Interviewer: The target is an MPN domain-containing protein from Chloroflexota: MQALEQEHLRVMLLDRRNRVMEIVDLYRGSVSSSQIRVGEIFREAVRKNASAIIVAHNHPSGDPTPSPDDVAVTRAILQAGKLLDVDVLDHLVIGQGCWVSLKERGLGFS

The starting nanobody, numbered sequentially along its chain, is: QVQLQESGGGLVQPGGSLRLSCAASGFTIIDYLMGWFRQAPGKEREFVAASLSVFGSTNYADSVKGRFTISTDNAKNTVYLQMNSLNSGDTAVYYCAAARPGGFSYSSPSSYDYWGQGTQVTVSS

Predicted structure:
């Protein structure tokens, strides 16, 4: 992910024992002004009965510093997870040679 | 049963190099957060480096950045720490750690579920 020139989103699907079921790629490509819908993040989790997810995306700049939009999206994802009974365990921002955990930083997570 | 076995520690002169190994069994390192920590006598265990293979990313403590490199060999289910340009401040017991998927907060020892026994690294002139 860190070498990607465009923003990509990945969703790790986890079962009840937190084992990795699948990693789903959600390509955001050249649609830079469009936000991936929260429903797209949860589509495969709901279809495959995942109990939890971890969301990761890269910043093409290589700077993993979460933006205000990243924090706002994280809150929306968490609210949707509560409604869908899918635990959102973390949101990662992948930079060049680094990553930031929004859960570790308390950004969007309680 | 999860086990982590460190090796490669020893005595080295300042400016020297060592490579630590951590062999994992009972899980696949690709899916886990893998980390290296160290503890000097009378000090708290401190973060050194972490690898998140599933997303192709690494993190380092500022004190080791540019000198240490974490890497993995997925076929051998083994994590390495290449330590270059060692100085006396690097003297410590080094621990390999692993965290199940559940969040990838990497810098706190409390984030990790499994730990190895540790390997001593001593840098002395």
């Amino acid at each position: 992910m860190q070498a990607l020139e465009q923003e990509h989103l990945r969703v790790m699907l986890l079962d009840r024992r937190n084992r990795v079921m699948e990693i789903v790629d959600l390509y955001r490509g050249s649609v830079s002004s469009s936000q991936i819908r929260v429903g797209e993040i949860f589509r495969e989790a709901v279809r495959k009965n995942a109990s939890a997810i971890i969301v990761a995306h890269n910043h093409p700049s290589g700077d993993p510093t979460p933006s205000p939009d990243d924090v706002a999206v994280t809150r929306a994802i968490l609210q949707a997870g509560k409604l869908l009974d899918v635990d959102v365990l973390d949101h990662l921002v992948i930079g060049q040679g680094c990553w930031v955990s929004l859960k570790e930083r308390g950004l969007g997570f309680s | 049963q999860v086990q982590l076995q460190e090796s490669g520690g020893g005595l080295v002169q300042p400016g020297g190099s060592l490579r630590l190994s951590c062999a994992a069994s009972g899980f696949t390192i690709i899916d886990y957060l893998m980390g290296w920590f160290r503890q000097a006598p009378g000090k708290e265990r401190e973060f050194v480096a972490a690898s998140l293979s599933v997303f192709g990313s690494t993190n380092y403590a500022d004190s080791v950045k540019g000198r240490f490199t974490i890497s993995t060999d997925n076929a051998k289910n083994t994590v390495y720490l290449q330590m270059n340009s060692l100085n006396s401040g690097d003297t410590a017991v080094y621990y390999c750690a692993a965290a199940r998927p559940g969040g990838f907060s990497y810098s706190s020892p409390s984030s990790y579920d499994y730990w190895g026994q540790g390997t001593q690294v001593t840098v002395s002139s």

Designer: Every structure and every effect on binding here is a computational prediction, not a measurement.

Interviewer: The first candidate makes G56D and S57A in CDR2, and P101I and G103H in CDR3. Binder S57 touches target W99 and hydrogen-bonds to C98's backbone, while P101 meets target L14 and N18. G56 and G103 contribute little. Tighter or looser?

Designer: Tighter, by prediction, so it becomes the parent. D56 forms a backbone hydrogen bond with target M1, A57 rests against target I94 and W99, and I101 meets target M12. H103 only grazes target N18. Binder Y60 gains a backbone bond to target G97, though F104 loses some contacts. Better CDR2 seating may explain the gain, but no substitution is isolated.

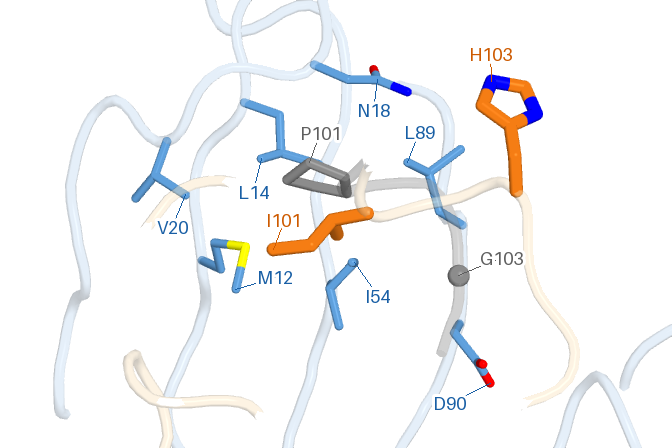
P101I and G103H near target M12, L14 and N18, with old side chains gray, new ones orange and target residues blue. Throughout, dashed lines are the polar contacts of just the one model drawn; a bond that most other predictions lack is treated as absent in the text.

Interviewer: Next come I30L, F55Y, N59D and Y106E. Binder I30 brushes target V20, and F55 lies against target M1, R10, M12, I54, A56 and L92. N59 and Y106 touch target W99, with N59 also bonding to its backbone. Verdict?

Designer: Strongly detrimental in the prediction. Y55 adds a hydrogen bond to target I54's backbone, and binder D56 gains a salt bridge with target R10, but D59 loses the W99 bond. Placing two carboxylates beside that tryptophan, and a hydroxyl in a largely nonpolar pocket, probably costs more than the new bonds repay.

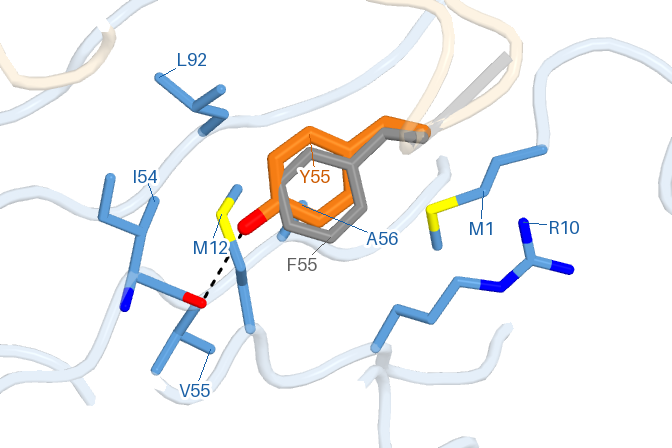
F55Y among target M1, R10, M12, I54, A56 and L92.

Interviewer: What about F55L with I101L? Binder F55 occupies that pocket, and I101 touches target M12. Does the pair improve binding, or is it a liability?

Designer: It improves predicted binding and becomes the parent. L55 keeps the backbone bond to target M1 but touches only M12 and A56. L101 trades target M12 for a backbone bond to N18. Leucine may fit the pocket more comfortably despite touching less, though either substitution could be responsible.

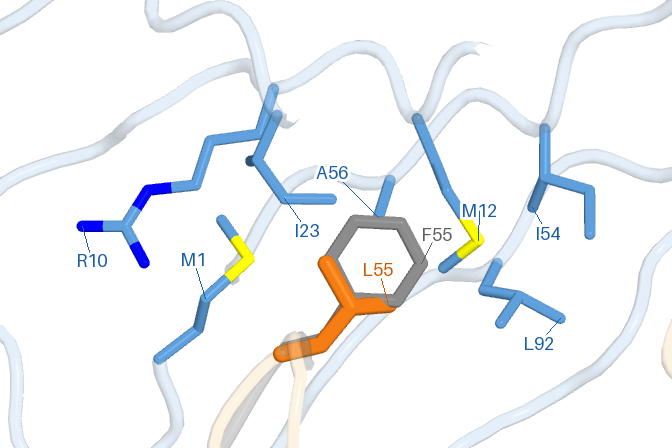
F55L beside target M1, M12 and A56.

Interviewer: Take I30L, D31Y, L101N and Y106R. In CDR1, I30 skims target V20, while D31 touches target R19 and bonds to V20's backbone. Binder L101 bonds to target N18, and Y106 leans on target W99. Does binding drop?

Designer: Yes, predicted binding drops steeply. The candidate has no reliable placement, so its contacts cannot be read. Losing aspartate near target R19, or putting a charge beside W99, could contribute.

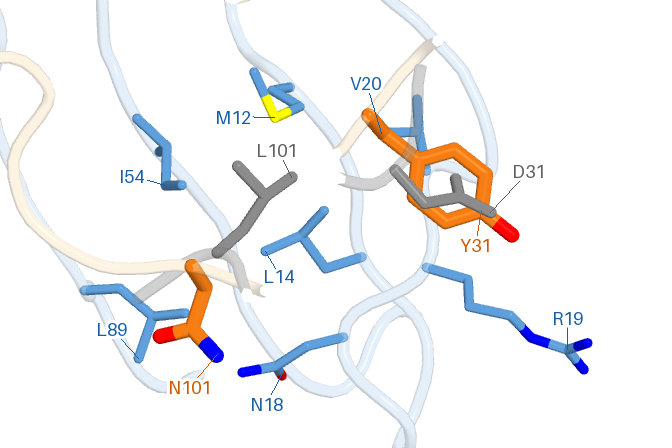
L101N and D31Y overlaid on the parent's pose, near target N18, R19 and V20.

Interviewer: Now L101Y and Y106L. Binder L101 holds target N18 through its backbone, and Y106 contacts target W99. Does this outperform the parent?

Designer: It does in the prediction, and becomes the new parent. Y101 keeps the N18 bond and spreads across target M12, L14, V20 and I54. L106 stays against target W99, and binder G102 gains a backbone bond to target K103. The ring plausibly helps by covering a hydrophobic patch, though L106 may share the credit.

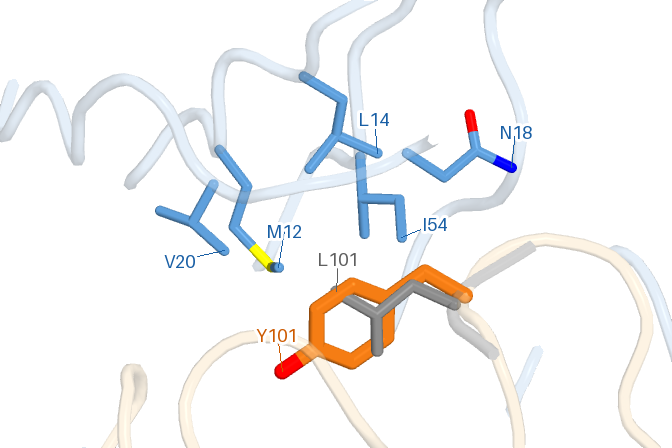
L101Y with target M12, L14, N18, V20 and I54.

Interviewer: Rate D31G with L33W, both in CDR1. D31 engages target R19 and V20, and L33 sits against target W99. Helps, hurts or neutral?

Designer: It is predicted to hurt badly, leaving no trustworthy binding arrangement. Glycine removes the aspartate side chain, while tryptophan may crowd the space around target W99. Either could be the cause.

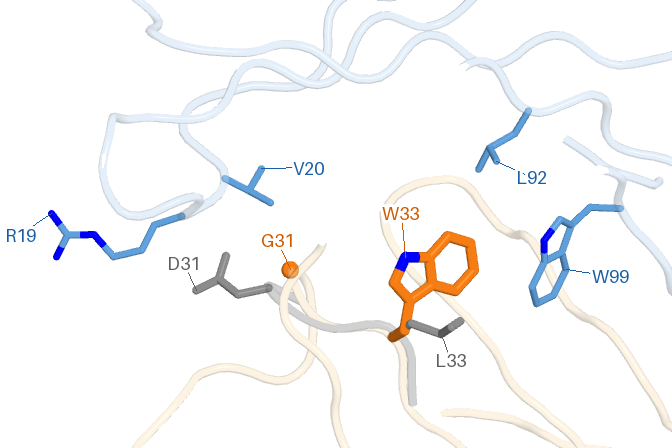
D31G and L33W near target R19, V20, L92 and W99.

Interviewer: Consider L55F and Y101R. Binder L55 touches target M12 and A56, and Y101 covers the hydrophobic patch. Tighter or looser?

Designer: Much looser, as modelled. F55 regains its broad contacts, but R101 merely brushes target N18 and R19, and the bond from binder G102 to target K103 disappears. A charged side chain seems poorly suited to this nonpolar surface, especially near the target's own arginines.

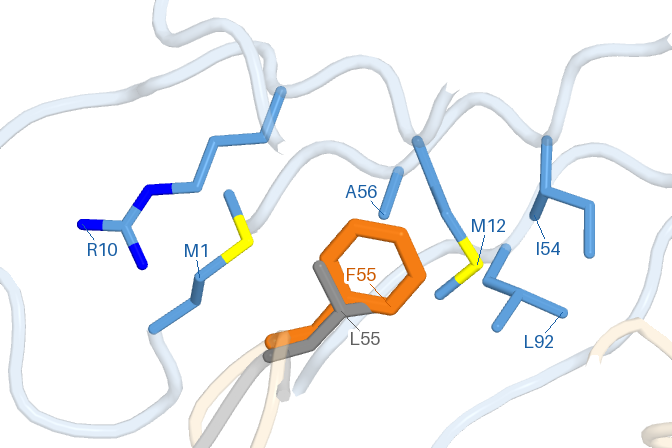
L55F among target M1, R10, M12, I54, A56 and L92.

Interviewer: Then A50P, T58I, N59D and L106V. Binder A50 grazes target W99, while N59 and L106 rest on it. T58 hydrogen-bonds to target Q2 and C98. Your verdict?

Designer: Heavily detrimental by prediction, with no dependable docked structure. Isoleucine lacks threonine's hydroxyl, aspartate lacks asparagine's hydrogen-bond donor, and proline may distort the strand. The candidate cannot separate these possibilities.

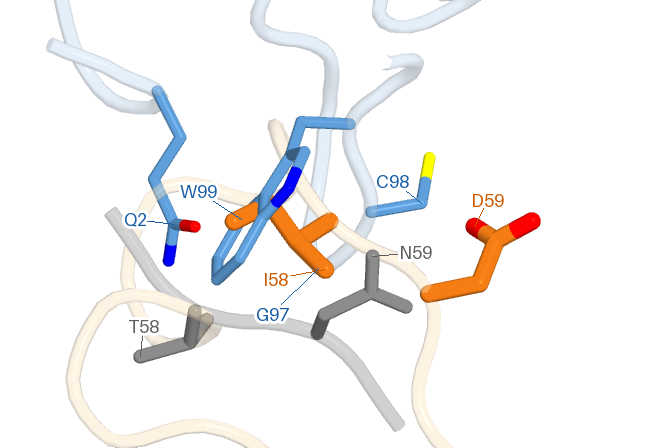
T58I and N59D overlaid on the parent's pose, beside target Q2, C98 and W99.

Interviewer: Suppose L55F comes with Y101N, again replacing the leucine at target M12 and A56 and the tyrosine over the patch. Improvement or liability?

Designer: A predicted liability. F55 again makes broad contacts. N101 keeps target M12, L14 and N18 but misses V20 and I54, and the bond to target K103 goes. This candidate differs from the arginine one only at binder position 101 and falls less far, so asparagine appears better tolerated there.

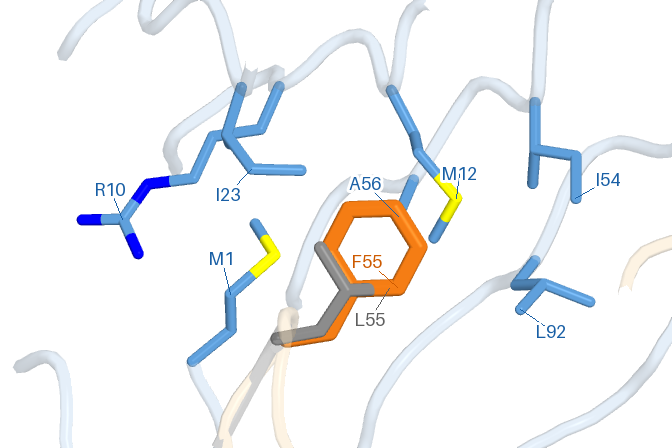
L55F near target M12, I23, A56 and L92.

Interviewer: Next are L52I, V54L, S105F and L106P. Binder L52 and L106 flank target W99, V54 touches target M12, V20 and I23, and S105 hydrogen-bonds to target E104. Does binding drop?

Designer: No, predicted binding holds about steady, and the parent stays. I52 and P106 still touch target W99, L54 loses target M12, and F105 lies against target E104 without the hydrogen bond. Binder D56 and F104 gain backbone bonds to target Q2 and W99, respectively, which may offset the losses.

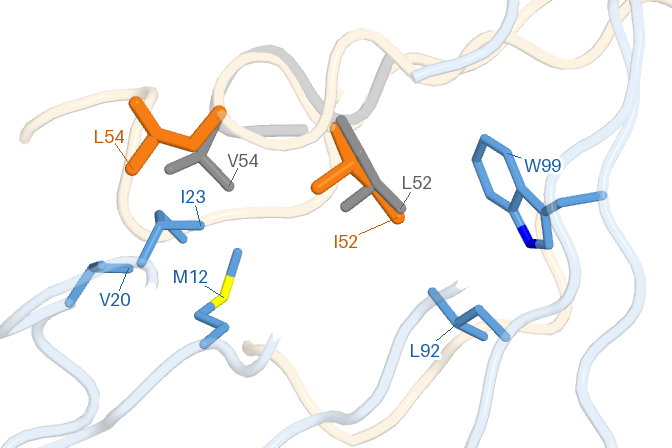
V54L and L52I near target M12, V20, I23 and W99.

Interviewer: Try I30L, S51E, L52E and L106I. Binder I30 and S51 lightly touch target V20 and W99, respectively, while L52 and L106 press against W99. Does this beat the parent?

Designer: No, it is predicted to underperform by a wide margin. The replaced positions keep similar contacts, although binder V54 loses target V20 and G102 loses target K103. I suspect the cost of burying glutamate against the target's tryptophan, where nonpolar isoleucine at binder position 52 appears tolerable.

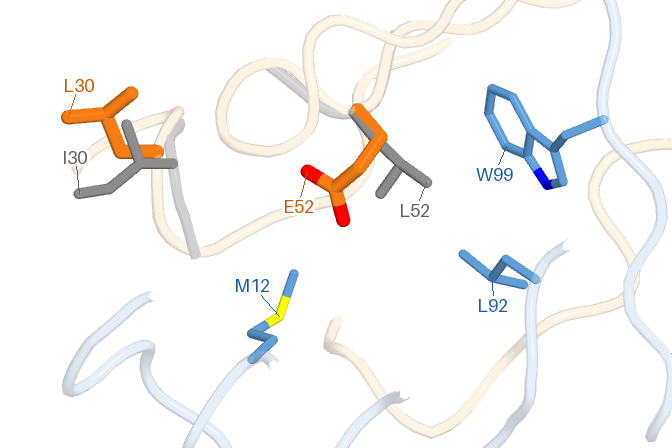
L52E and I30L, with target M12, L92 and W99.

Interviewer: How do you rate L33D, A57S, Y101I and H103G? Binder L33 and A57 contact target W99, with A57 also reaching I94. Y101 spans the patch, and H103 skims target N18.

Designer: They hurt severely in the prediction, and the complex has no credible pose. The residues at binder positions 57, 101 and 103 all appear in earlier designs that dock, which casts suspicion on D33, another charge beside target W99. Losing the tyrosine ring may add to it.

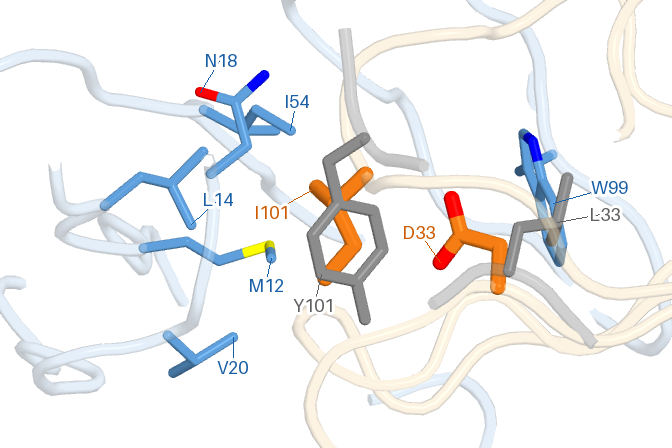
Y101I and L33D overlaid on the parent's pose, near target M12, L14, V20 and W99.

Interviewer: Now N59G and G102D. Binder N59 touches target C98 and bonds to W99's backbone, while G102 bonds to target K103. Tighter or looser?

Designer: Neither; predicted affinity roughly matches the parent, which is kept. Both new residues make only faint contact, and binder Y101 loses its bond to target N18. The contacts don't explain this tolerance. It suggests that trouble with N59D, if any, involves more than a lost hydrogen bond.

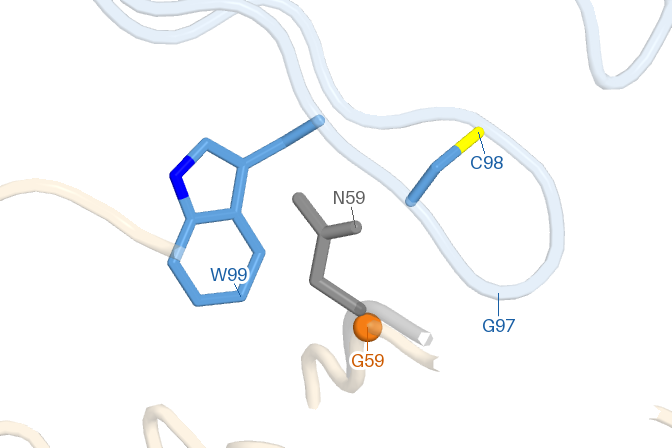
N59G beside target G97, C98 and W99.

Interviewer: What is the verdict on L55Q with L106Y? The binder's leucines meet target M12 and A56, and target W99, respectively.

Designer: Sharply detrimental, as computed. Q55 keeps target M1 and M12 but loses A56, while Y106 still touches target W99. Tyrosine at binder position 106 is present in earlier parents, so a polar amide in the nonpolar pocket is the likelier problem, although the reversion may also cost something.

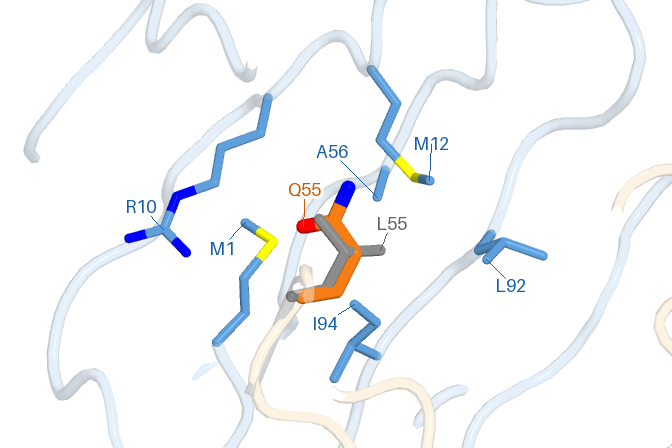
L55Q near target M1, M12, A56 and L92.

Interviewer: Take R100P and Y101H. Binder R100 hydrogen-bonds to target R17's backbone, and Y101 lies across the patch. Improvement or liability?

Designer: Neither; it is predicted to be about neutral, and the parent stands. P100 makes no lasting contact, and the bond to target K103 is lost. H101 retains target M12, L14 and N18, so a smaller ring may suffice. Asparagine makes those same contacts in a weaker candidate, but that one also carries F55.

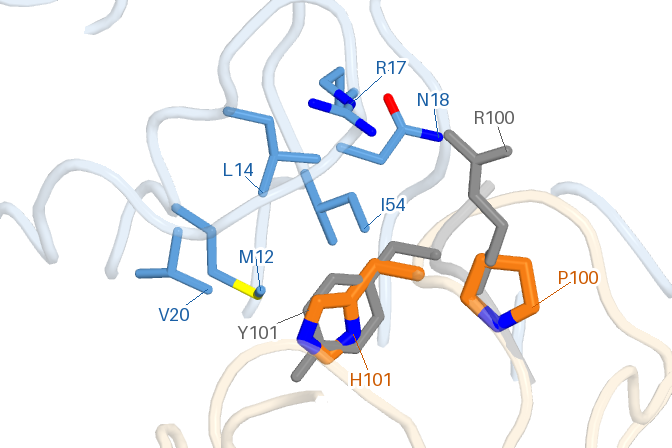
Y101H and R100P near target M12, L14, R17 and N18.

Interviewer: And L33F with Y101W? Binder L33 touches target W99, and Y101 covers target M12, L14, V20 and I54. Does binding drop?

Designer: Yes, predicted binding drops. F33 additionally reaches target L92, and W101 covers much of the patch. However, neither W101 nor binder V54 now touches target V20, and the bond to target K103 goes. The larger rings may nudge the loops out of place.

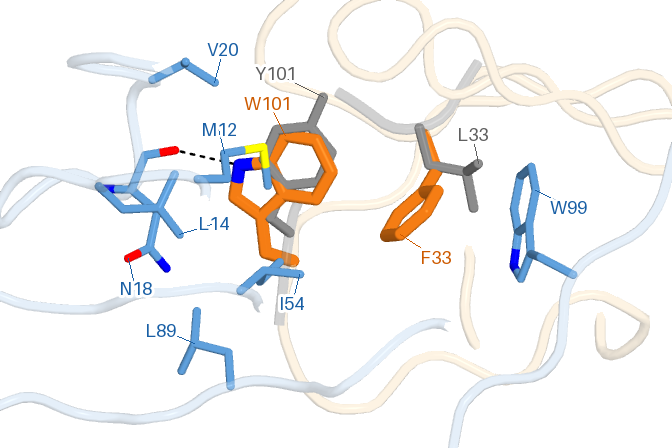
Y101W and L33F near target M12, L14, I54 and W99.

Interviewer: Which design comes out best overall?

Designer: The parent established by L101Y and Y106L. Relative to the start it carries F55L, G56D, S57A, P101Y, G103H and Y106L, and it is predicted to bind far better, with a confidently modelled interface.

Its sequence is: QVQLQESGGGLVQPGGSLRLSCAASGFTIIDYLMGWFRQAPGKEREFVAASLSVLDATNYADSVKGRFTISTDNAKNTVYLQMNSLNSGDTAVYYCAAARYGHFSLSSPSSYDYWGQGTQVTVSS

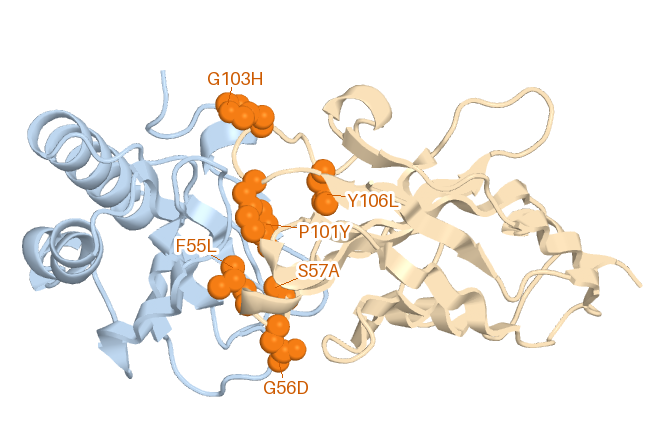
The final complex, with the target pale blue, the binder pale orange and side chains that differ from the start as orange spheres.

Interviewer: What does this target want from a binder?

Designer: The predictions favor compact nonpolar side chains around target W99, from binder positions 33, 52, 57 and 106. They favor leucine at binder position 55 against target M12 and A56, and tyrosine at 101 across target M12, L14, V20 and I54, with histidine a possible alternative.

Hydrogen bonds frame these surfaces. Binder residues 55, 56, 58 and 60 pair with the target's N-terminus and its G97 and C98 backbone, while binder D31 holds target V20. The bonds from binder positions 59, 100, 102 and 105 appear more dispensable.

Since the substitutions come in groups, the warnings are inferences. The predictions argue against charges beside target W99, polar or aromatic residues at binder position 55, arginine at 101, and extra bulk at 33. Additional contacts alone do not ensure tighter predicted binding.